The target is a 4,5-dioxygenase from Pseudomonadota.

Target sequence: MTSYKINEVINYHAHIYFDDFITRRLARELRSNLNNNFNIKLGGWKNNPVGPHTKPMYMVVFGSKLFPNLVPWLMLNRNGLSILIHPQTNDEMLDHTEHCIWMGKALYLDTEKLN

Starting binder: SKSELERILTSYSTAGDGPKATIDVGVALVKWLEKNQDKSASEEDKELVAKHKPIVEEAKKTGKGDEDELDKIVMELIDIAIKVEKANQ

Predicted complex (target, then binder):
């Protein structure tokens, strides 16, 4: 039986998805609020699908110490947007499949792009 | 039972290269605001719409524009349109 140690996970990713101008506006507002309230790293705003992501999105990188504050804050403040949260490990397939959380509607991921 | 404004904001794809969706939404928003803002928008918001109109219309004619500037303009137009729609309810 394999047991993973959580203290070896230093960073997590949150991916915030949008697709129309209502959700794009909400995603920009959320991005500004995230940047203003938390010590995080923002990835670029991706209007085209990249990697396994099948909708436009941006990425948030945050440290494990922030998880107990940031994740509940996102639950309350995501404004209906779909969010994928996963650990950052050496196994991107597990990160995006077995080890991830979806907030809101879970989206299709093109996991063939993770090979 | 989507409002006309909601239909405008949901009918254009944000996925893709270049500014086409942003331009098309901007043109639709200006037209909607000119139809709907007279009694409900502040004079300052009406002046912003008038300032942004020629920029969006030029971008439509050419198919080109500074994507960051156009995105900022469209977000401001959306903010105004939401205020107008709420005031008209």
């Amino acid at each position: 039986m394999t047991s993973y140690k959580i203290n070896e996970v230093i960073n997590y990713h949150a991916h915030i998805y949008f697709d129309d101008f209502i959700t794009r506006r909400l995603a920009r507002e959320l991005r500004s609020n995230l940047n203003n309230n938390f010590n995080i790293k923002l990835g670029g705003w991706k209007n085209n699908p990249v990697g396994p992501h099948t909708k436009p999105m941006y990425m948030v990188v945050f440290g494990s110490k922030l998880f107990p504050n940031l994740v509940p804050w996102l639950m309350l403040n995501r404004n209906g947007l779909s969010i994928l949260i996963h650990p950052q490990t050496n196994d991107e397939m597990l990160d995006h499949t077995e080890h991830c959380i979806w907030m809101g509607k879970a989206l299709y991921l093109d996991t063939e792009k993770l090979n | 039972s989507k409002s006309e404004l909601e239909r405008i904001l949901t009918s254009y794809s944000t996925a893709g290269d270049g500014p086409k969706a942003t331009i098309d939404v901007g043109v639709a928003l200006v037209k909607w605001l000119e139809k709907n803002q007279d009694k409900s928008a502040s004079e300052e918001d009406k002046e912003l719409v008038a300032k942004h109109k020629p920029i969006v219309e030029e971008a439509k004619k050419t198919g080109k524009g500074d994507e960051d500037e156009l995105d900022k303009i469209v977000m401001e137009l959306i903010d105004i349109a939401i205020k107008v729609e709420k005031a008209n309810q």

All structures and binding outcomes below are computational predictions, not measurements.

## Variant 1

T14V+I82W replaces binder Thr14, which hydrogen-bonds to target Asp19 and touches Asp20, Phe21 and Arg24, and binder Ile82, which rests against target Arg25. Predicted binding is reduced relative to the starting design. Val14 keeps the backbone hydrogen bond and adds target Phe18 and Pro56, while Trp82 stays on Arg25. Binder Met75, however, loses Phe21, Arg24 and Arg25, which may outweigh those gains.

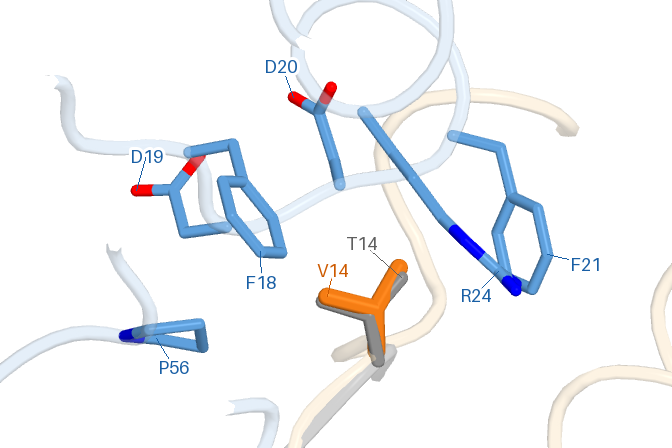
T14V beside target Phe18, Asp19, Phe21 and Pro56, with the old side chain gray, the new one orange and target residues blue. Only one of the repeated predictions is pictured each time, with dashes for its possible hydrogen bonds; the description keeps to bonds found in a majority of the models.

## Variant 2

L9F+T14L alters the same threonine and binder Leu9, which lies against target Phe21 and Ile22 and shares a backbone hydrogen bond with Phe21. The variant greatly underperforms in silico. It cannot be placed reliably on the target, possibly because the larger side chains crowd the interface.

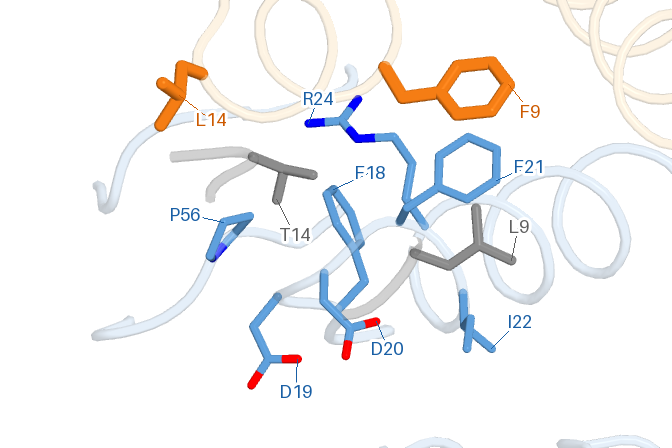
L9F+T14L near target Asp19, Phe21 and Ile22.

## Variant 3

L9V+G16K+D17Q shortens binder Leu9, beside target Phe21, and changes loop residues Gly16 and Asp17, both hydrogen-bonded to target Asn48. Binding is predicted to be much weaker. No dependable complex emerges; valine may lack leucine's reach, or the loop may need glycine's flexibility.

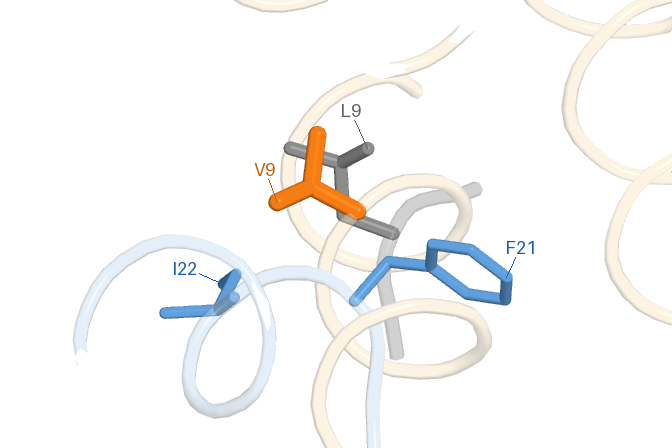
L9V, overlaid on the earlier pose, beside target Phe21 and Ile22.

## Variant 4

L9M+V25M+M75Q changes binder residues that converge on target Phe21 from helices 1, 2 and 4. By the model, this variant is far less likely to bind. Its placement is uncertain, but polar glutamine and two flexible methionines could disturb the nonpolar enclosure around the ring.

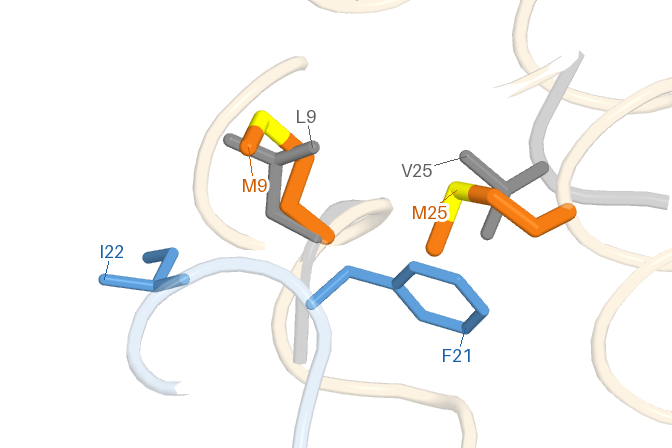
L9M+V25M beside target Phe21 and Ile22.

## Variant 5

L9I+D71P+D79M replaces binder Leu9 and two helix 4 aspartates: Asp71, salt-bridged to target Arg24 and Arg28, and Asp79, paired with target Arg25. Predicted binding is sharply reduced, with no reliable pose. Removing both charges probably hurts, and proline may distort the helix.

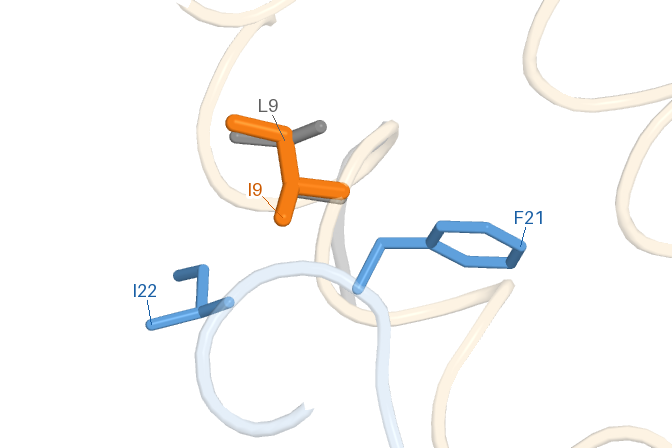
L9I, overlaid on the earlier pose, beside target Phe21 and Ile22.

## Variant 6

E6I+T22K+D71A changes the binder's salt-bridging Asp71, along with Glu6, which grazes target Ile22, and Thr22, which grazes target Phe21 and Arg24. The variant is predicted to bind far more weakly. Its contacts are unresolved, but losing an acid and adding lysine near the target arginines is plausibly unfavorable.

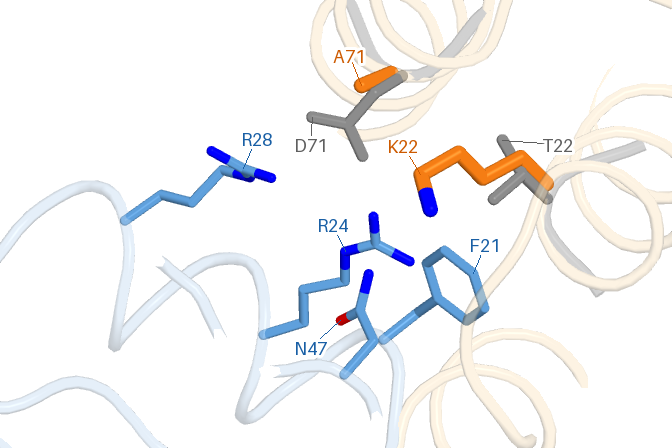
T22K+D71A, overlaid on the earlier pose, near target Phe21, Arg24 and Arg28.

## Variant 7

A15L+A21E enlarges two binder alanines, Ala15 against target Pro56 and Ala21 against target Phe21. The pair is predicted to weaken binding greatly. No trustworthy pose results, perhaps because glutamate brings bulk and charge into a tight space beside the aromatic ring.

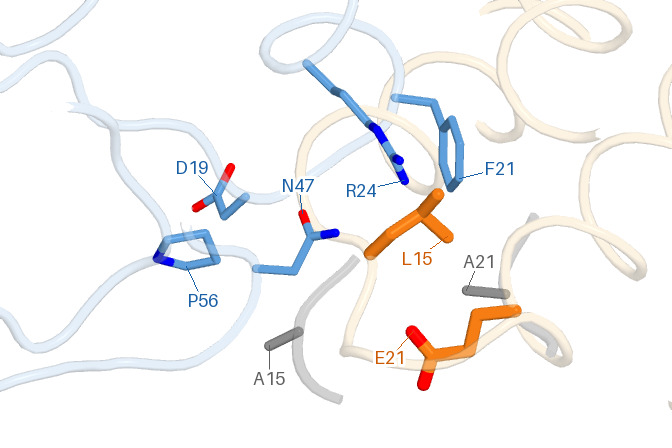
A15L+A21E, overlaid on the earlier pose, near target Phe21 and Pro56.

## Variant 8

E6Q+T10K alters binder helix 1, where Glu6 brushes target Ile22 and Thr10 contacts target Asp20 and Ile22. In silico, it underperforms by a wide margin. The binding mode is undetermined; although lysine could pair with Asp20, a compact side chain may fit better.

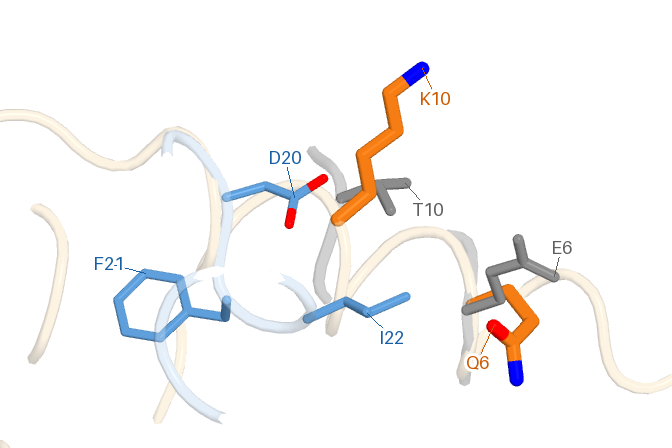
E6Q+T10K, overlaid on the earlier pose, beside target Asp20 and Ile22.

## Variant 9

L9M+G16S+D71E changes the binder's Leu9 on target Phe21, its Gly16 at target Asn48, and its Asp71 at target Arg24 and Arg28. Predicted binding is greatly reduced, and the pose is uncertain. Because glutamate preserves the charge, the other two replacements seem likelier causes.

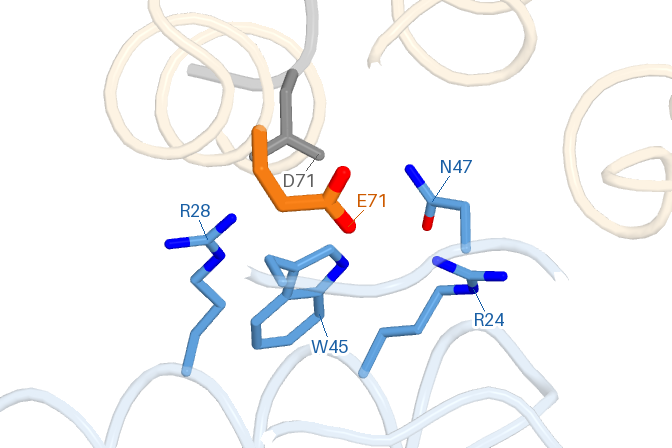
D71E near target Arg24, Arg28, Trp45 and Asn47.

## Variant 10

A15G+G18L+P19L replaces binder Ala15, on target Pro56, and helix 2 residues Gly18 and Pro19, which make no consistent target contact. The variant outperforms the starting design in silico and becomes the running best. Leu18 now reaches target Arg24 and Asn47, Gly15 only skims the surface, and Leu19 remains uninvolved. The new packing may outweigh the contacts lost, including binder Gly16's hydrogen bond to target Asn48, though no replacement is tested alone.

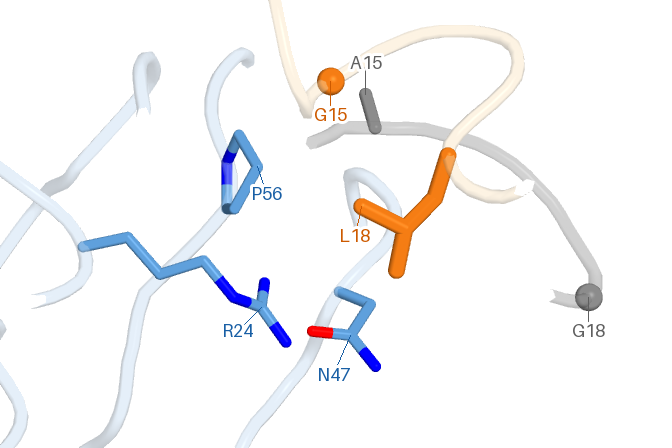
A15G+G18L beside target Arg24, Asn47 and Pro56.

## Variant 11

L9Y+T14E replaces binder Leu9 and Thr14, both touching target Phe21. By the model, binding is far less likely than for the running best. No convincing complex forms; glutamate could be repelled by target Asp19 and Asp20, and tyrosine may be too bulky.

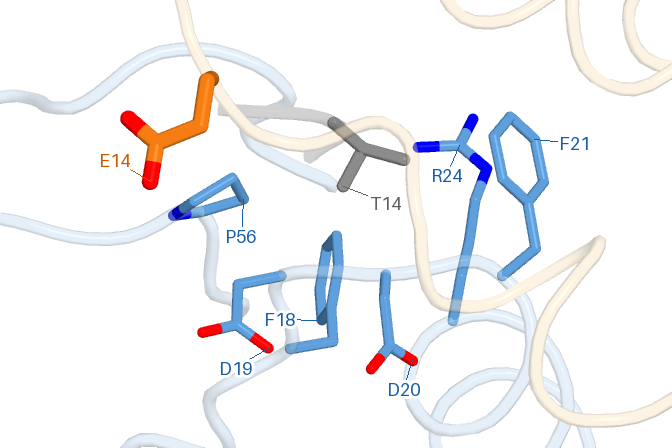
T14E, overlaid on the earlier pose, near target Asp19, Asp20 and Phe21.

## Variant 12

D71E+I82Y changes binder Asp71, paired with target Arg24 and Arg28, and binder Ile82, on target Arg25. Predicted binding is improved, and both replacements are carried forward. Glu71 retains both salt bridges and Tyr82 lies against Arg25, although binder Ile78 leaves target Phe21. The contacts do not explain the gain; glutamate's reach or an aromatic face against arginine might contribute.

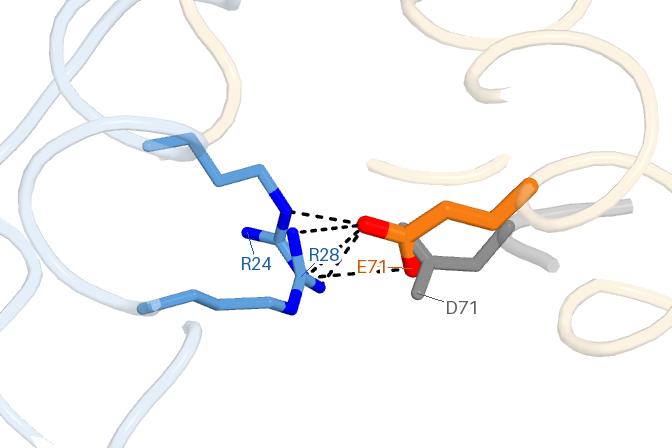
D71E beside target Arg24 and Arg28.

## Variant 13

Y12F+T14V+T22L alters binder residues around target Phe21: Tyr12 and Thr14 touch it, while Thr22 only grazes it. The combination is predicted to strengthen binding and becomes the running best.

Leu22 now packs against Phe21, while Phe12 makes only marginal contact. Val14 keeps the backbone hydrogen bond to target Asp19 and touches Phe18, Asp20, Phe21 and Arg24. Binder Leu9 gains packing against Phe21, and Gly16 recovers its bond to target Asn48. Fuller nonpolar coverage of Phe21 is a plausible reason. T14V also appears in variant 1, so its effect may depend on the accompanying replacements.

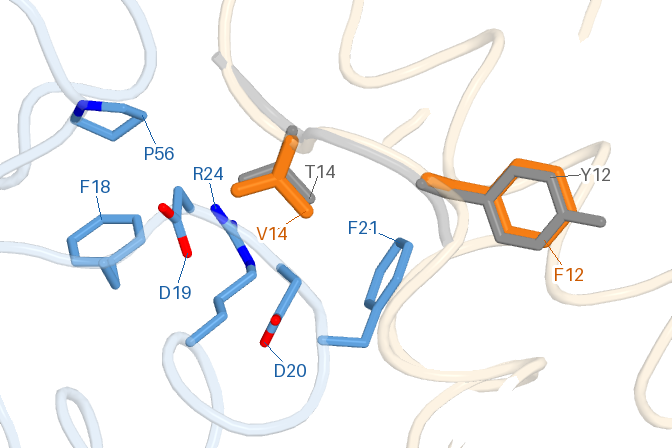
Y12F+T14V beside target Phe18, Asp19, Asp20 and Phe21.

## Variant 14

T10S+A50E+Y82E changes the binder's Thr10 on target Asp20 and Ile22, its noncontacting Ala50 in helix 3, and its Tyr82 on target Arg25. The variant is predicted to bind more weakly. Ser10 scarcely reaches its neighbors. Glu82 forms a salt bridge with Arg25, but binder Ile78 and Asp79 lose that arginine, suggesting that the new acid competes with existing partners.

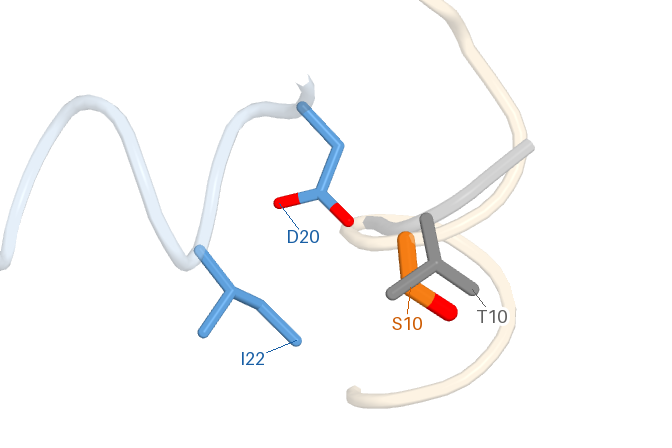
T10S beside target Asp20 and Ile22.

## Variant 15

G16N+L18W+E71W replaces the binder's Gly16 at target Asn48, its Leu18 on target Arg24 and Asn47, and its salt-bridging Glu71. The result underperforms severely in silico. Both tryptophans reach target Phe21, but position 71's salt bridges disappear, as do the loop's backbone hydrogen bonds to target Asn48 and Asp19. Extra packing apparently cannot compensate for these polar anchors.

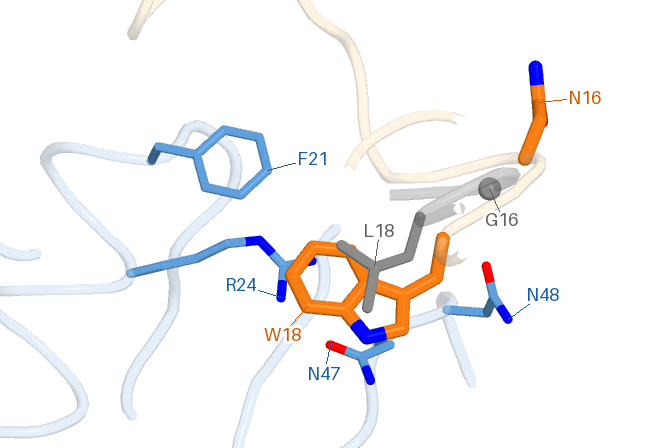
G16N+L18W near target Phe21, Arg24, Asn47 and Asn48.

## Variant 16

E6V+L9F+E71Q changes binder Glu6 and Leu9, both on target Ile22, and binder Glu71, paired with target Arg24 and Arg28. These replacements are predicted to weaken binding substantially. The pose is unreliable, as in every earlier variant replacing Leu9, and neutralizing Glu71 may add to the cost.

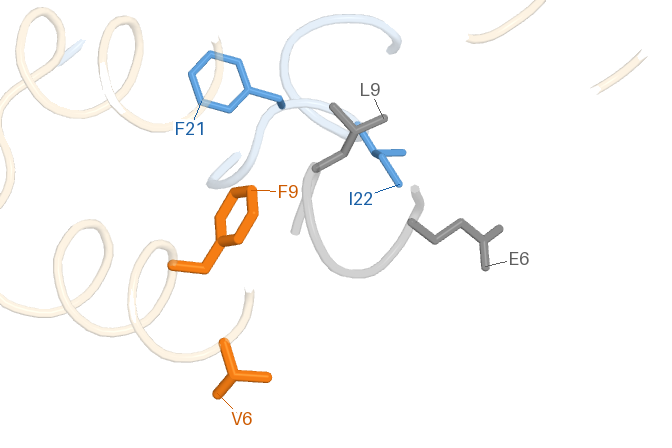
E6V+L9F, overlaid on the earlier pose, beside target Phe21 and Ile22.

## Variant 17

L22M+E71D+Y82Q shortens the binder's salt-bridging Glu71 and replaces its Leu22 and Tyr82, which rest on target Phe21 and Arg25, respectively. Predicted binding is reduced. Met22 and Asp71 keep their partners, whereas Gln82 hardly meets Arg25, making lost aromatic packing a plausible cause.

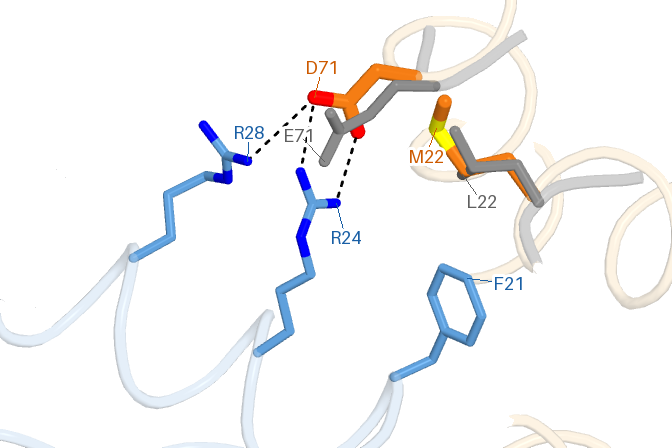
L22M+E71D beside target Phe21, Arg24 and Arg28.

## Variant 18

E6K+L18Y+A21Q alters the binder's Glu6 on target Ile22, its Leu18 on target Arg24 and Asn47, and its Ala21 on target Phe21. The model finds this variant much less likely to bind. Tyr18 adds Phe21, but Lys6 disengages and Gln21 only brushes the ring. Binder Phe12 gains contacts while Val14 loses its backbone bond to target Asp19, suggesting that the added bulk shifts the loop.

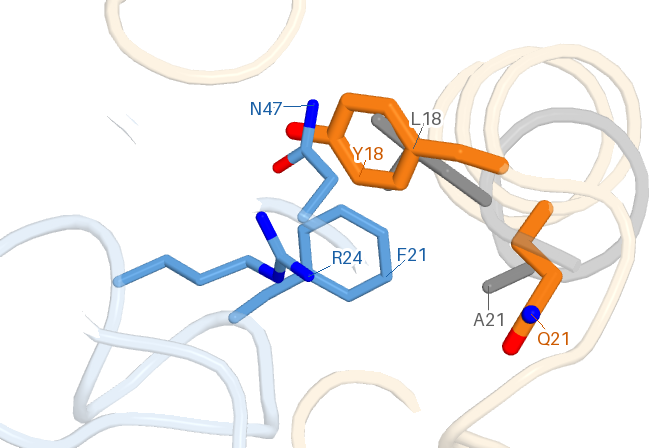
L18Y+A21Q near target Phe21, Arg24 and Asn47.

## Variant 19

L22F+V74I+D79F enlarges binder Leu22 and Val74, both on target Phe21, and replaces binder Asp79, paired with target Arg25. Much weaker binding is predicted. Phe22 and Ile74 still touch the ring, but Phe79 finds no steady partner. Binder Ile78 also loses Arg25, and Gly16 its bond to target Asn48. The missing salt bridge and crowding around Phe21 may both contribute.

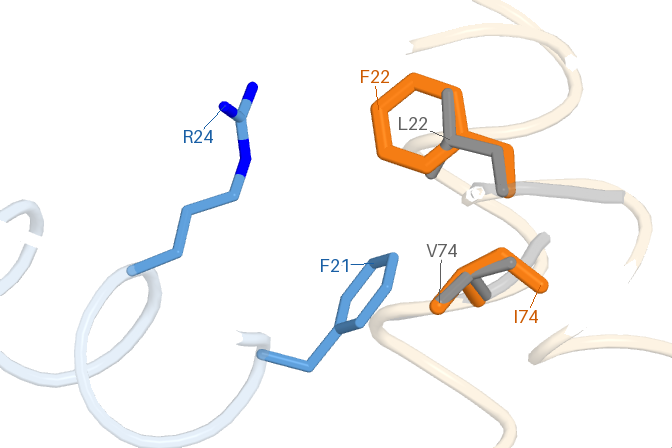
L22F+V74I beside target Phe21 and Arg24.

## Design and target preferences

The overall best is variant 13, which carries Y12F+T14V+A15G+G18L+P19L+T22L+D71E+I82Y. It is predicted to bind much more tightly than the starting design, with a confidently modelled interface.

Final binder: SKSELERILTSFSVGGDLLKALIDVGVALVKWLEKNQDKSASEEDKELVAKHKPIVEEAKKTGKGDEDELEKIVMELIDIAYKVEKANQ

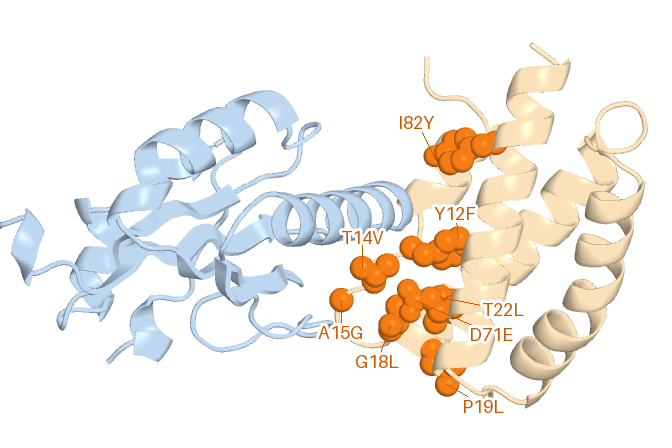
The final complex, with the target pale blue, the binder pale orange and side chains differing from the start as orange spheres.

Because every variant combines replacements, individual preferences are inferences. The predictions favor a close-fitting aliphatic pocket around target Phe21, built from binder Leu9, Val14, Ala21, Leu22, Val25 and Val74, with binder Glu6 and Thr10 against target Ile22.

For the target's arginines, they favor acids supported by packing. Binder Glu71 pairs with Arg24 and Arg28, backed by Leu18 and Met75, and binder Asp79 pairs with Arg25, flanked by Ile78 and Tyr82. The favored loop makes backbone hydrogen bonds from binder Val14 to target Asp19 and from binder Gly16 to target Asn48.

On the binder, the predictions argue against replacing Leu9 or Gly16, enlarging Ala21, placing aromatic rings at positions 18 or 22, removing the negative charge at 71 or 79, and adding a competing acid at 82.